# Side-chain replacements in a minibinder for an Arthrobacter Hpt domain

An arginine, long and positively charged, marked one end of the binding site on the target, an Hpt domain-containing protein from Arthrobacter. Beside it lay a hydrophobic stretch of helical surface, with more charged residues beyond. The starting design was a 68-residue minibinder with two helices joined by a loop.

Target sequence: MTAVAAEVPLVLDSVLEKLSTDLGDHDGSMRRRFITNYVELWEHRYGRVSGAVLARDAEDAMDAILSLKISSSMVGAGRLGRMAEHFEGLVQGQLFDAAATLLDDLRACGMSTTAQLRNYHLAQ

Starting design: KKKKKKRKKKRKKYFKKLKKSVIKLYIIIQKLPEEGGASEDETKKFFKEMNKFIDKKAKKIIRLIEKQ

Co-folded model of the target and the binder:
Amino acid sequence: MTAVAAEVPLVLDSVLEKLSTDLGDHDGSMRRRFITNYVELWEHRYGRVSGAVLARDAEDAMDAILSLKISSSMVGAGRLGRMAEHFEGLVQGQLFDAAATLLDDLRACGMSTTAQLRNYHLAQ
Amino acid sequence: KKKKKKRKKKRKKYFKKLKKSVIKLYIIIQKLPEEGGASEDETKKFFKEMNKFIDKKAKKIIRLIEKQ
Repeated sequence: MTAVAAEVPLVLDSVLEKLSTDLGDHDGSMRRRFITNYVELWEHRYGRVSGAVLARDAEDAMDAILSLKISSSMVGAGRLGRMAEHFEGLVQGQLFDAAATLLDDLRACGMSTTAQLRNYHLAQ
Repeated sequence: KKKKKKRKKKRKKYFKKLKKSVIKLYIIIQKLPEEGGASEDETKKFFKEMNKFIDKKAKKIIRLIEKQ
């Protein structure tokens, strides 16, 4: 876990409460489906980011990073969103070697985030 | 005053609007009365298409704001 993300919670409960309100979600089923799909797409999103960074493909890396950043903000994945923001800056600066050194941290953060979402927000 | 700060605030505003649009589209597919809501497969397809939509719109928003 990098110092950039260390002080941000893995999941921001207030964002998930707002998501339920925005959905008009009486029994929580719509929020759970939204979160489930976010969790199930994590490996795909990580693969897009890591593949594009290692290939030094700036256009695809930016697409993958922005997709990760925005989707993370919708489910309250605050730490993962902050890491995506850091990756965005690195790729914009063409700093692919620096971005590559952080891919393991990104993966670990995403695994912790999806585990928390599964264990605390889908276990009902 | 400064163009850089104004661009950052404008970018944040448009990304917030983008997120709201995704939520509205998700609500629509989940509340379609004739189908009893979206199936699991339709929901997966929605999120895959949402990724493509987000990529395209976010990149376009950044390009438009940076050109100002």

Every structure and binding outcome here was computed, with nothing measured at the bench. Each mutant was made from the incumbent, the best design so far, and compared with it. All replacements were in the binder.

## 1. R63K

R63K yielded a much looser predicted binder. Binder R63, in helix 2, had no steady target contact, yet with lysine the model could not place the binder confidently. The contacts did not explain this.

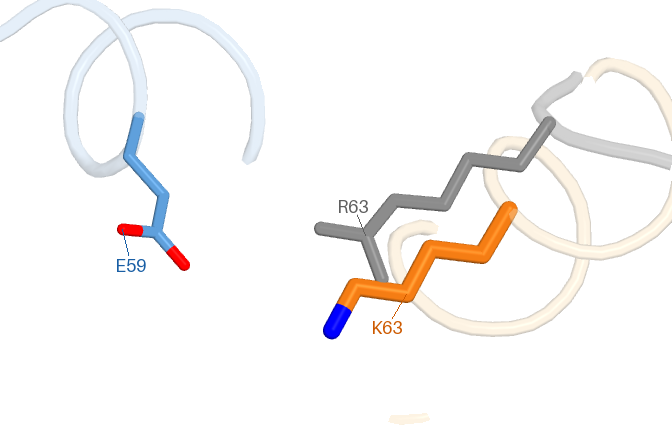
R63K near target E59, with the old side chain in gray, the new in orange and target residues in blue. Throughout, dashed lines are the polar contacts of just the one model drawn; some don't hold up in repeat predictions, and the text doesn't count them.

## 2. K19I/A38D/N51Q

K19I/A38D/N51Q showed a large loss in predicted affinity, with no reliable pose. Binder K19 had hydrogen-bonded to target S73, which isoleucine's side chain cannot do. The binder's A38 backbone had bonded to target R33, and its N51 to target R45 and S67. The three effects were not separable here.

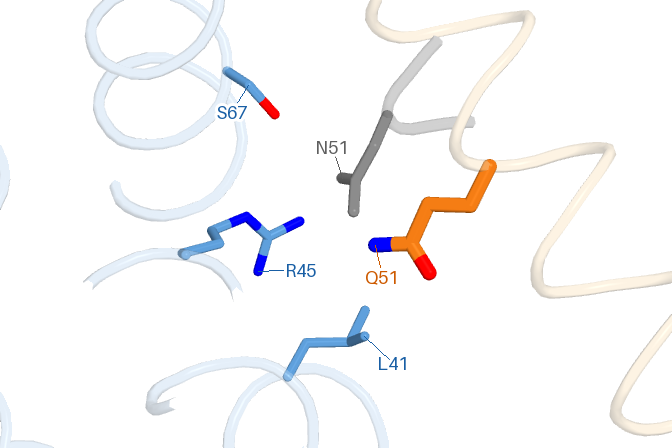
N51Q overlaid on the earlier pose, with target L41, R45 and S67.

## 3. Y26F/I27W/K31P

For predicted binding, Y26F/I27W/K31P was strongly detrimental. Binder Y26 and I27, in helix 1, had both rested on target L23 and M30, and the tyrosine also reached target F34. Tryptophan's bulk or proline's disruption of the helix may explain why no dependable complex emerged.

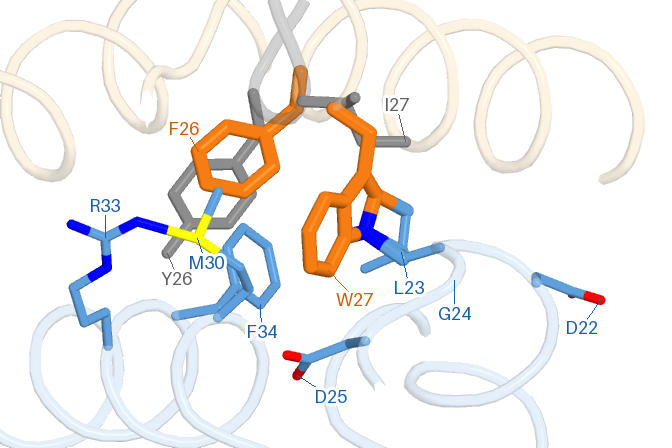
I27W and Y26F beside target L23, M30 and F34.

## 4. V22S/Y26L/Q30R/K44Q

V22S/Y26L/Q30R/K44Q gave a far weaker binder in the model, with an uncertain placement. Binder V22 had covered target M74, and binder Q30 had hydrogen-bonded to target R33. Less hydrophobic cover, the missing ring at binder position 26 or repulsion between arginines could each have contributed.

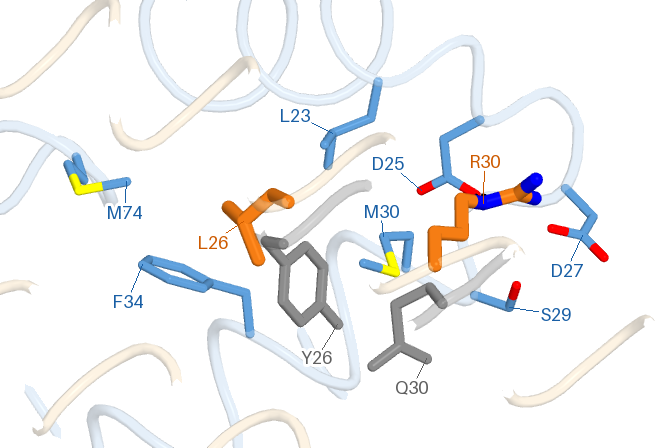
Y26L and Q30R near target L23, S29, M30 and F34.

## 5. A38V/E40N/F47Y

A38V/E40N/F47Y brought a steep drop in computed affinity and no trustworthy pose. Neutral asparagine could not reproduce binder E40's salt bridge with target R33. The mutant also altered the loop and added a hydroxyl to binder F47, which had lain against target F34 and N37.

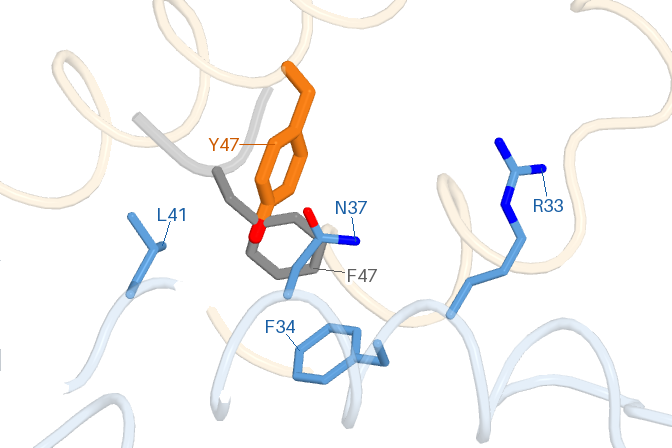
F47Y overlaid on the earlier pose, with target R33, F34 and N37.

## 6. S39P

S39P was predicted to be very harmful to binding, and the docking became uncertain. The backbone of binder S39, in the loop, had hydrogen-bonded to target R33. Proline restricts the backbone and lacks an amide hydrogen, so it probably upset that arrangement.

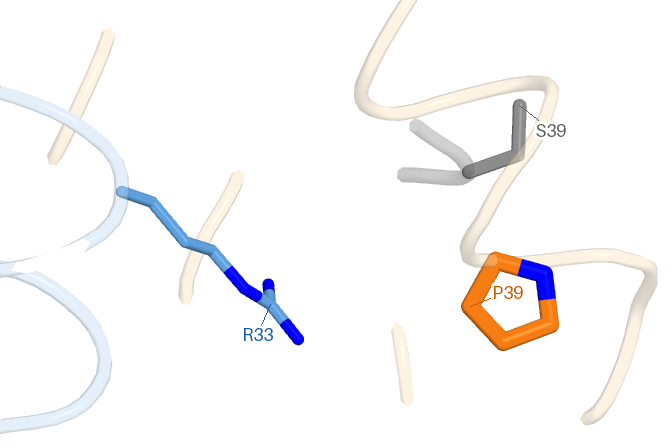
S39P beside target R33.

## 7. L18W/I27W/M50I/N51Q

L18W/I27W/M50I/N51Q made a much looser modelled binder with no settled position. Binder L18 had only grazed target I70, and binder M50 target R45 and M74. Two tryptophans may have crowded the interface, though I27W and N51Q had each appeared in losing company before and neither was isolated.

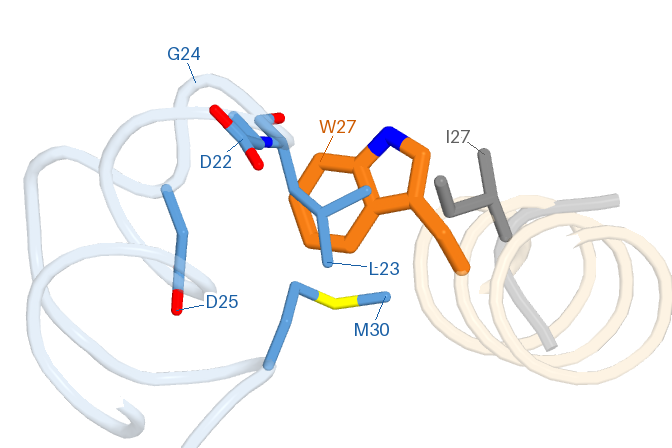
I27W near target D22, L23 and M30.

## 8. V22A/S39N/D55V/K59E

V22A/S39N/D55V/K59E suffered a large loss in predicted affinity and gave no credible pose. Binder D55 had formed a salt bridge with target R48, and binder K59 with target E59 and D63. Removing one charge and reversing the other plausibly spoiled both pairings, although helix 1 and the loop changed too.

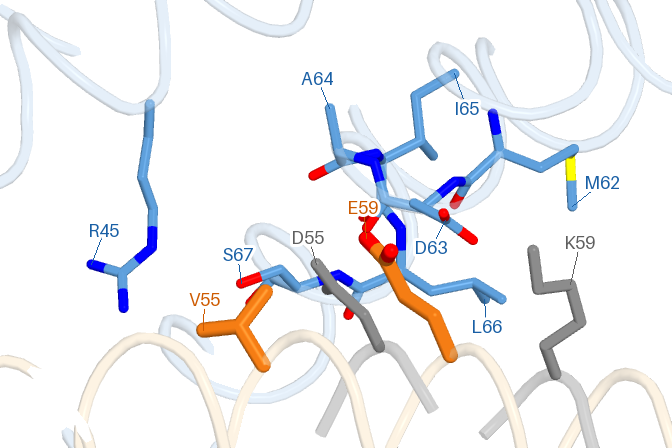
D55V and K59E overlaid on the earlier pose, with target R45, D63 and S67.

## 9. A38D

For computed binding, A38D was severely detrimental, leaving the complex unresolved. An acid near target R33 might seem attractive, but binder A38 had reached that arginine through its backbone, and aspartate may have disturbed the loop. This replacement alone could have accounted for mutant 2.

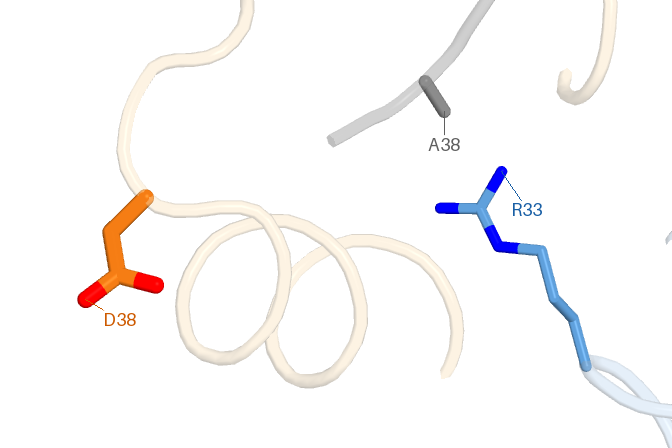
A38D overlaid on the earlier pose, with target R33.

## 10. I27L/T43K/K44V/K59Q

I27L/T43K/K44V/K59Q yielded a far looser predicted binder that could not be docked reliably. Binder T43 had hydrogen-bonded to target R33, where lysine would bring a like charge. Glutamine at binder position 59 also gave up the salt bridges to target E59 and D63. Either might have mattered.

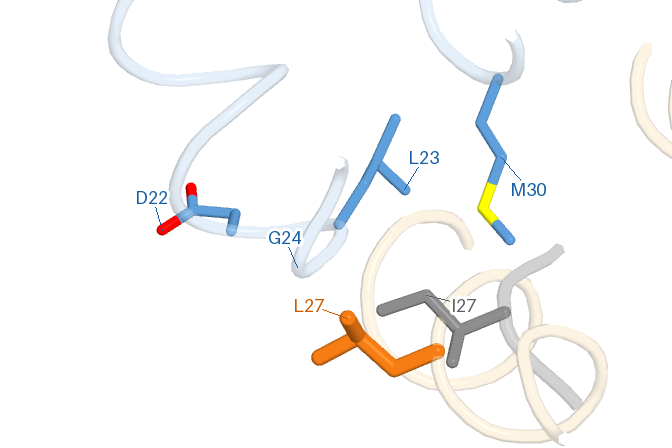
I27L beside target D22, L23 and M30.

## 11. L18I/V22Q/Y26H/F47L

L18I/V22Q/Y26H/F47L showed a sharp fall in modelled affinity, without a convincing pose. Binder V22 and Y26 had covered target M74, L23, M30 and F34 between them. Their more polar successors probably suited that greasy surface poorly.

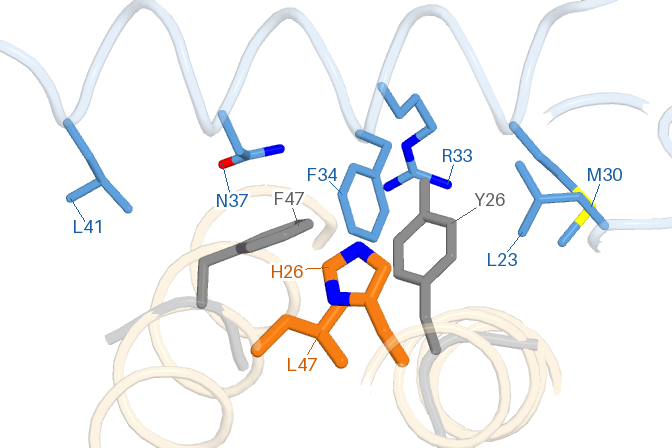
Y26H and F47L overlaid on the earlier pose, with target L23, M30, F34 and N37.

## 12. F15I

For predicted binding, F15I was strongly beneficial, and it became the incumbent. Binder F15, in helix 1, had leaned on target I70, whereas the isoleucine made no steady contact. Binder V22 and M50 gained packing against target F34, and binder F47 against target R33. Some contacts lapsed, including binder K19's with target I70 and binder I27's with target M30. The smaller side chain perhaps let the helices settle better around target F34.

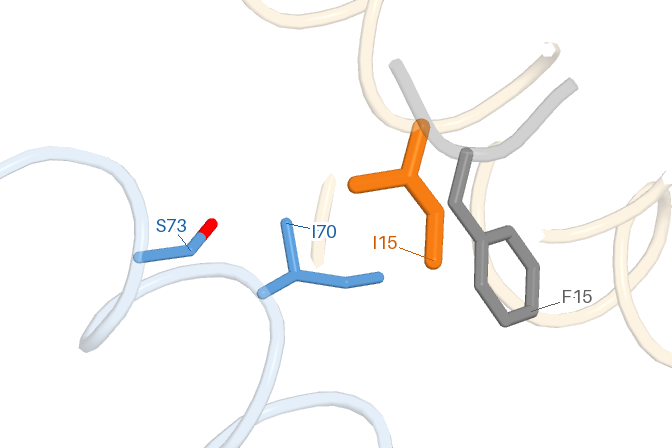
F15I near target I70 and S73.

## 13. Y26F/I27L/K59N

Y26F/I27L/K59N produced a much weaker computed binder with no clear placement. Phenylalanine could not keep binder Y26's hydrogen bond to the target M30 backbone. Binder I27 had touched target L23, and binder K59 target D63. These contacts did not single out a cause.

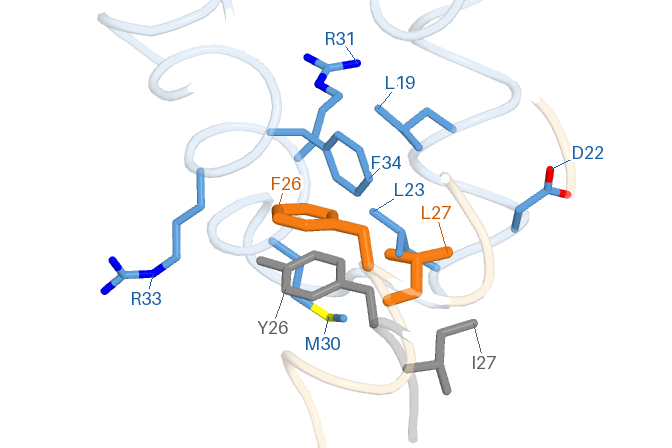
Y26F and I27L overlaid on the earlier pose, with target L23, M30 and F34.

## 14. R11K/K19E/Q30Y/I62Q

R11K/K19E/Q30Y/I62Q showed a gain in predicted affinity and took over as incumbent. Binder K11 kept the salt bridge with target E88, no longer sat close to the like-charged target K69, and joined binder I15 in newly touching target L66. Binder E19 stayed on target M74 and restored a hydrogen bond to target S73.

Binder Y30 extended the packing from target M30 to R33 and hydrogen-bonded to target S29. Binder Q62 retained target L66 while adding packing and a backbone hydrogen bond at target M62. Side chains that both pack and bond seemed to suit these edges, but no single replacement could be credited.

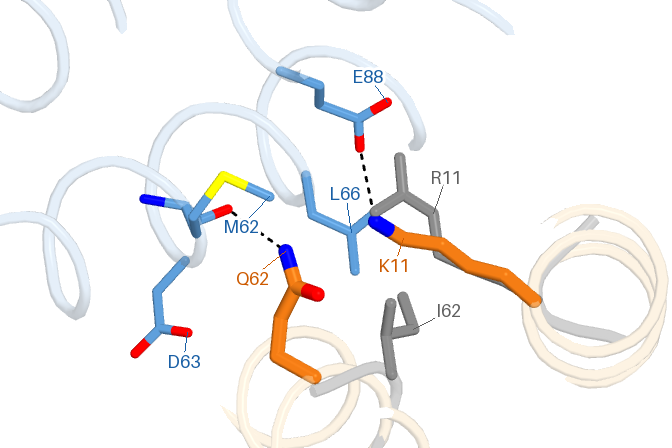
I62Q and R11K with target M62, L66 and E88, the old binder overlaid on the new pose.

## 15. Y26F/P33I/A58V

For modelled binding, Y26F/P33I/A58V was highly detrimental. The pose shifted: binder F26 left target L23 and M30 and lay on target F34 and M74, while binder K11 lost target L66 and E88. Binder A58 had fitted against target L66 and S67, but valine only brushed L66, so its branching may have displaced helix 2. Binder position 33 made no steady contact either way.

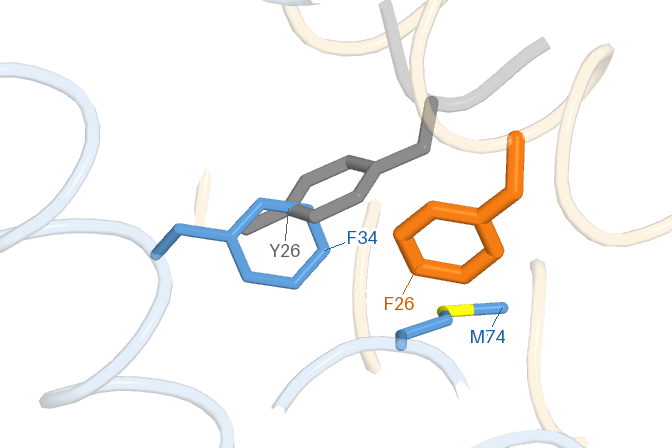
Y26F with target F34 and M74, the old binder overlaid on the new pose.

## 16. K11N/M50V/Q62F

K11N/M50V/Q62F yielded a far looser predicted binder whose position was in doubt. Asparagine lacked the charge that paired binder K11 with target E88, and phenylalanine lacked the amide that bonded binder Q62 to target M62. Valine also shortened binder M50, which had reached target F34. The losses may have compounded.

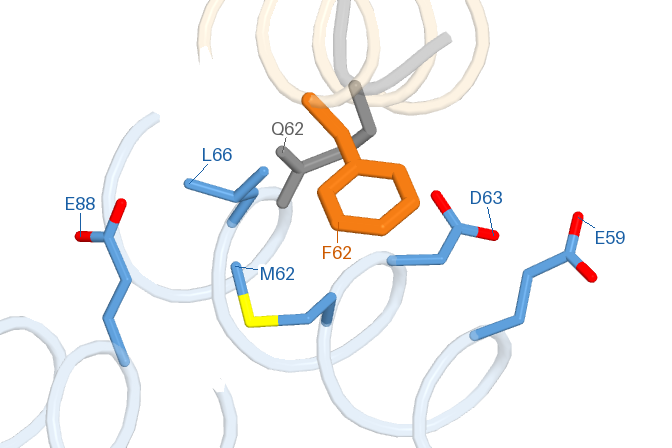
Q62F near target M62, D63 and L66.

## 17. L18A/T43S/F47M/I54V

L18A/T43S/F47M/I54V showed a large loss in computed affinity. Binder A18 scarcely reached target I70, which leucine had covered. Binder M47 kept target N37 but lost R33 and F34, and binder V22 also left target F34. Binder S43 hydrogen-bonded to target R33, and binder V54 touched target S67 and I70. Shrinking several side chains together probably thinned the packing too far.

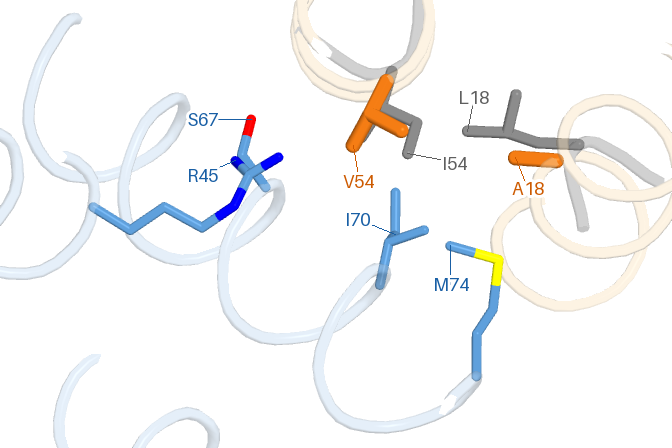
I54V and L18A near target S67, I70 and M74.

## 18. Y26F/K31N/F47M

For predicted binding, Y26F/K31N/F47M was beneficial, and it replaced the incumbent. Binder F26 gave up the hydrogen bond but kept target L23, M30 and F34 and added R33. Binder I27 regained target M30. Binder M47 only skimmed target R33 and N37, binder M50 and I54 lost packing, and binder N31 made no steady contact.

Both Y26F and F47M had appeared in losing mutants, so their effects apparently depended on the accompanying replacements. The tyrosine hydroxyl was dispensable here.

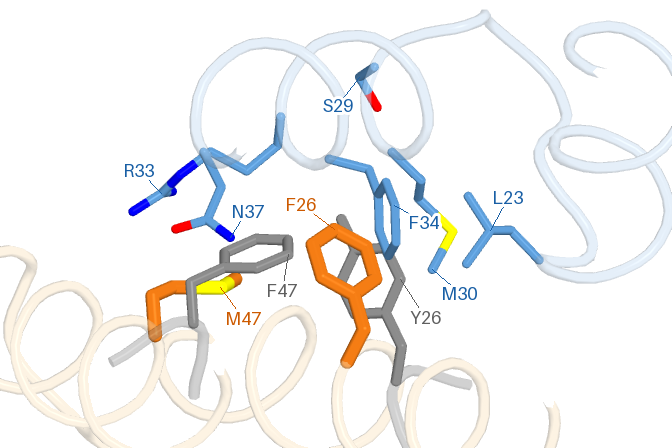
Y26F and F47M beside target L23, M30, R33, F34 and N37.

## 19. D55T

D55T gave a much looser predicted binder and no secure pose. Binder D55, in helix 2, had formed salt bridges with target R45 and R48 and a hydrogen bond with target S67. Neutral threonine could not pair with the arginines, which suggested that the charge was important, consistent with D55V in mutant 8.

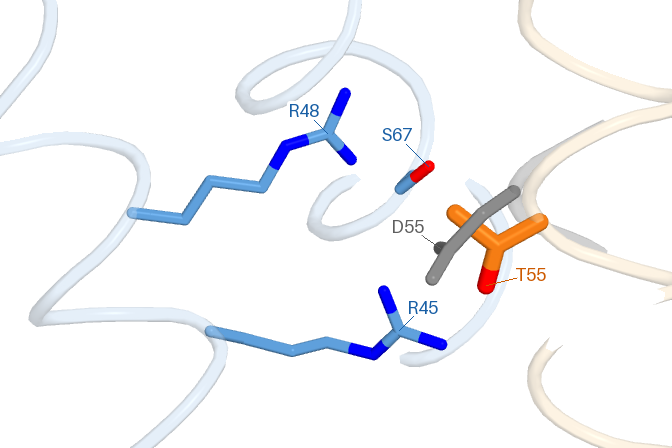
D55T overlaid on the earlier pose, with target R45, R48 and S67.

## What the predictions favored

The best design was mutant 18, carrying R11K/F15I/K19E/Y26F/Q30Y/K31N/F47M/I62Q relative to the start. Its modelled interface was confident and its predicted binding far better than the starting design's.

Final design: KKKKKKRKKKKKKYIKKLEKSVIKLFIIIYNLPEEGGASEDETKKFMKEMNKFIDKKAKKIQRLIEKQ

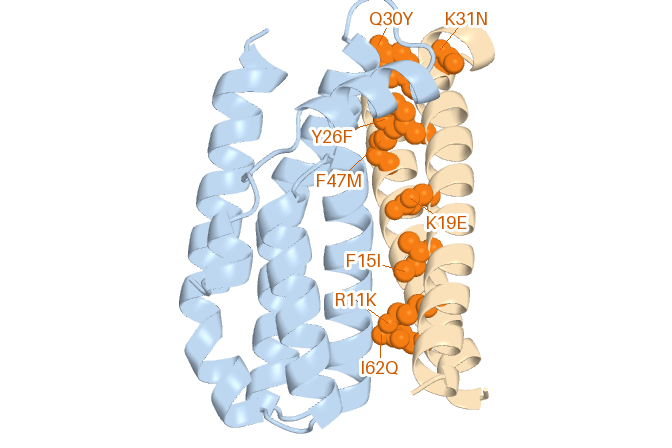
The final complex, with the target in pale blue, the binder in pale orange and side chains changed from the start as orange spheres.

The predictions favored a hydrophobic helix 1 face over target L23, M30, F34, I70 and M74, supplied by binder I15, L18, V22, I23, F26 and I27. Isoleucine, which finally touched target I70, outperformed phenylalanine at binder position 15. The best designs kept an aromatic ring at binder position 26, with or without a hydroxyl.

Around that core, the models favored complementary charges: binder D55 with target R45 and R48, binder E40 with target R33, and binder K11 with target E88. Binder R63 ended up paired with target E59 and D63, a possible clue to mutant 1. Binder E19, Y30 and Q62 combined packing with hydrogen bonds, and small binder A58 fitted against target L66.

The clearest replacements to avoid were A38D and S39P in the loop, and D55T and R63K in helix 2, each sharply worse in prediction when tried alone. Tryptophan at binder position 27 and polar residues at binder position 22 also fared badly, though only in combinations.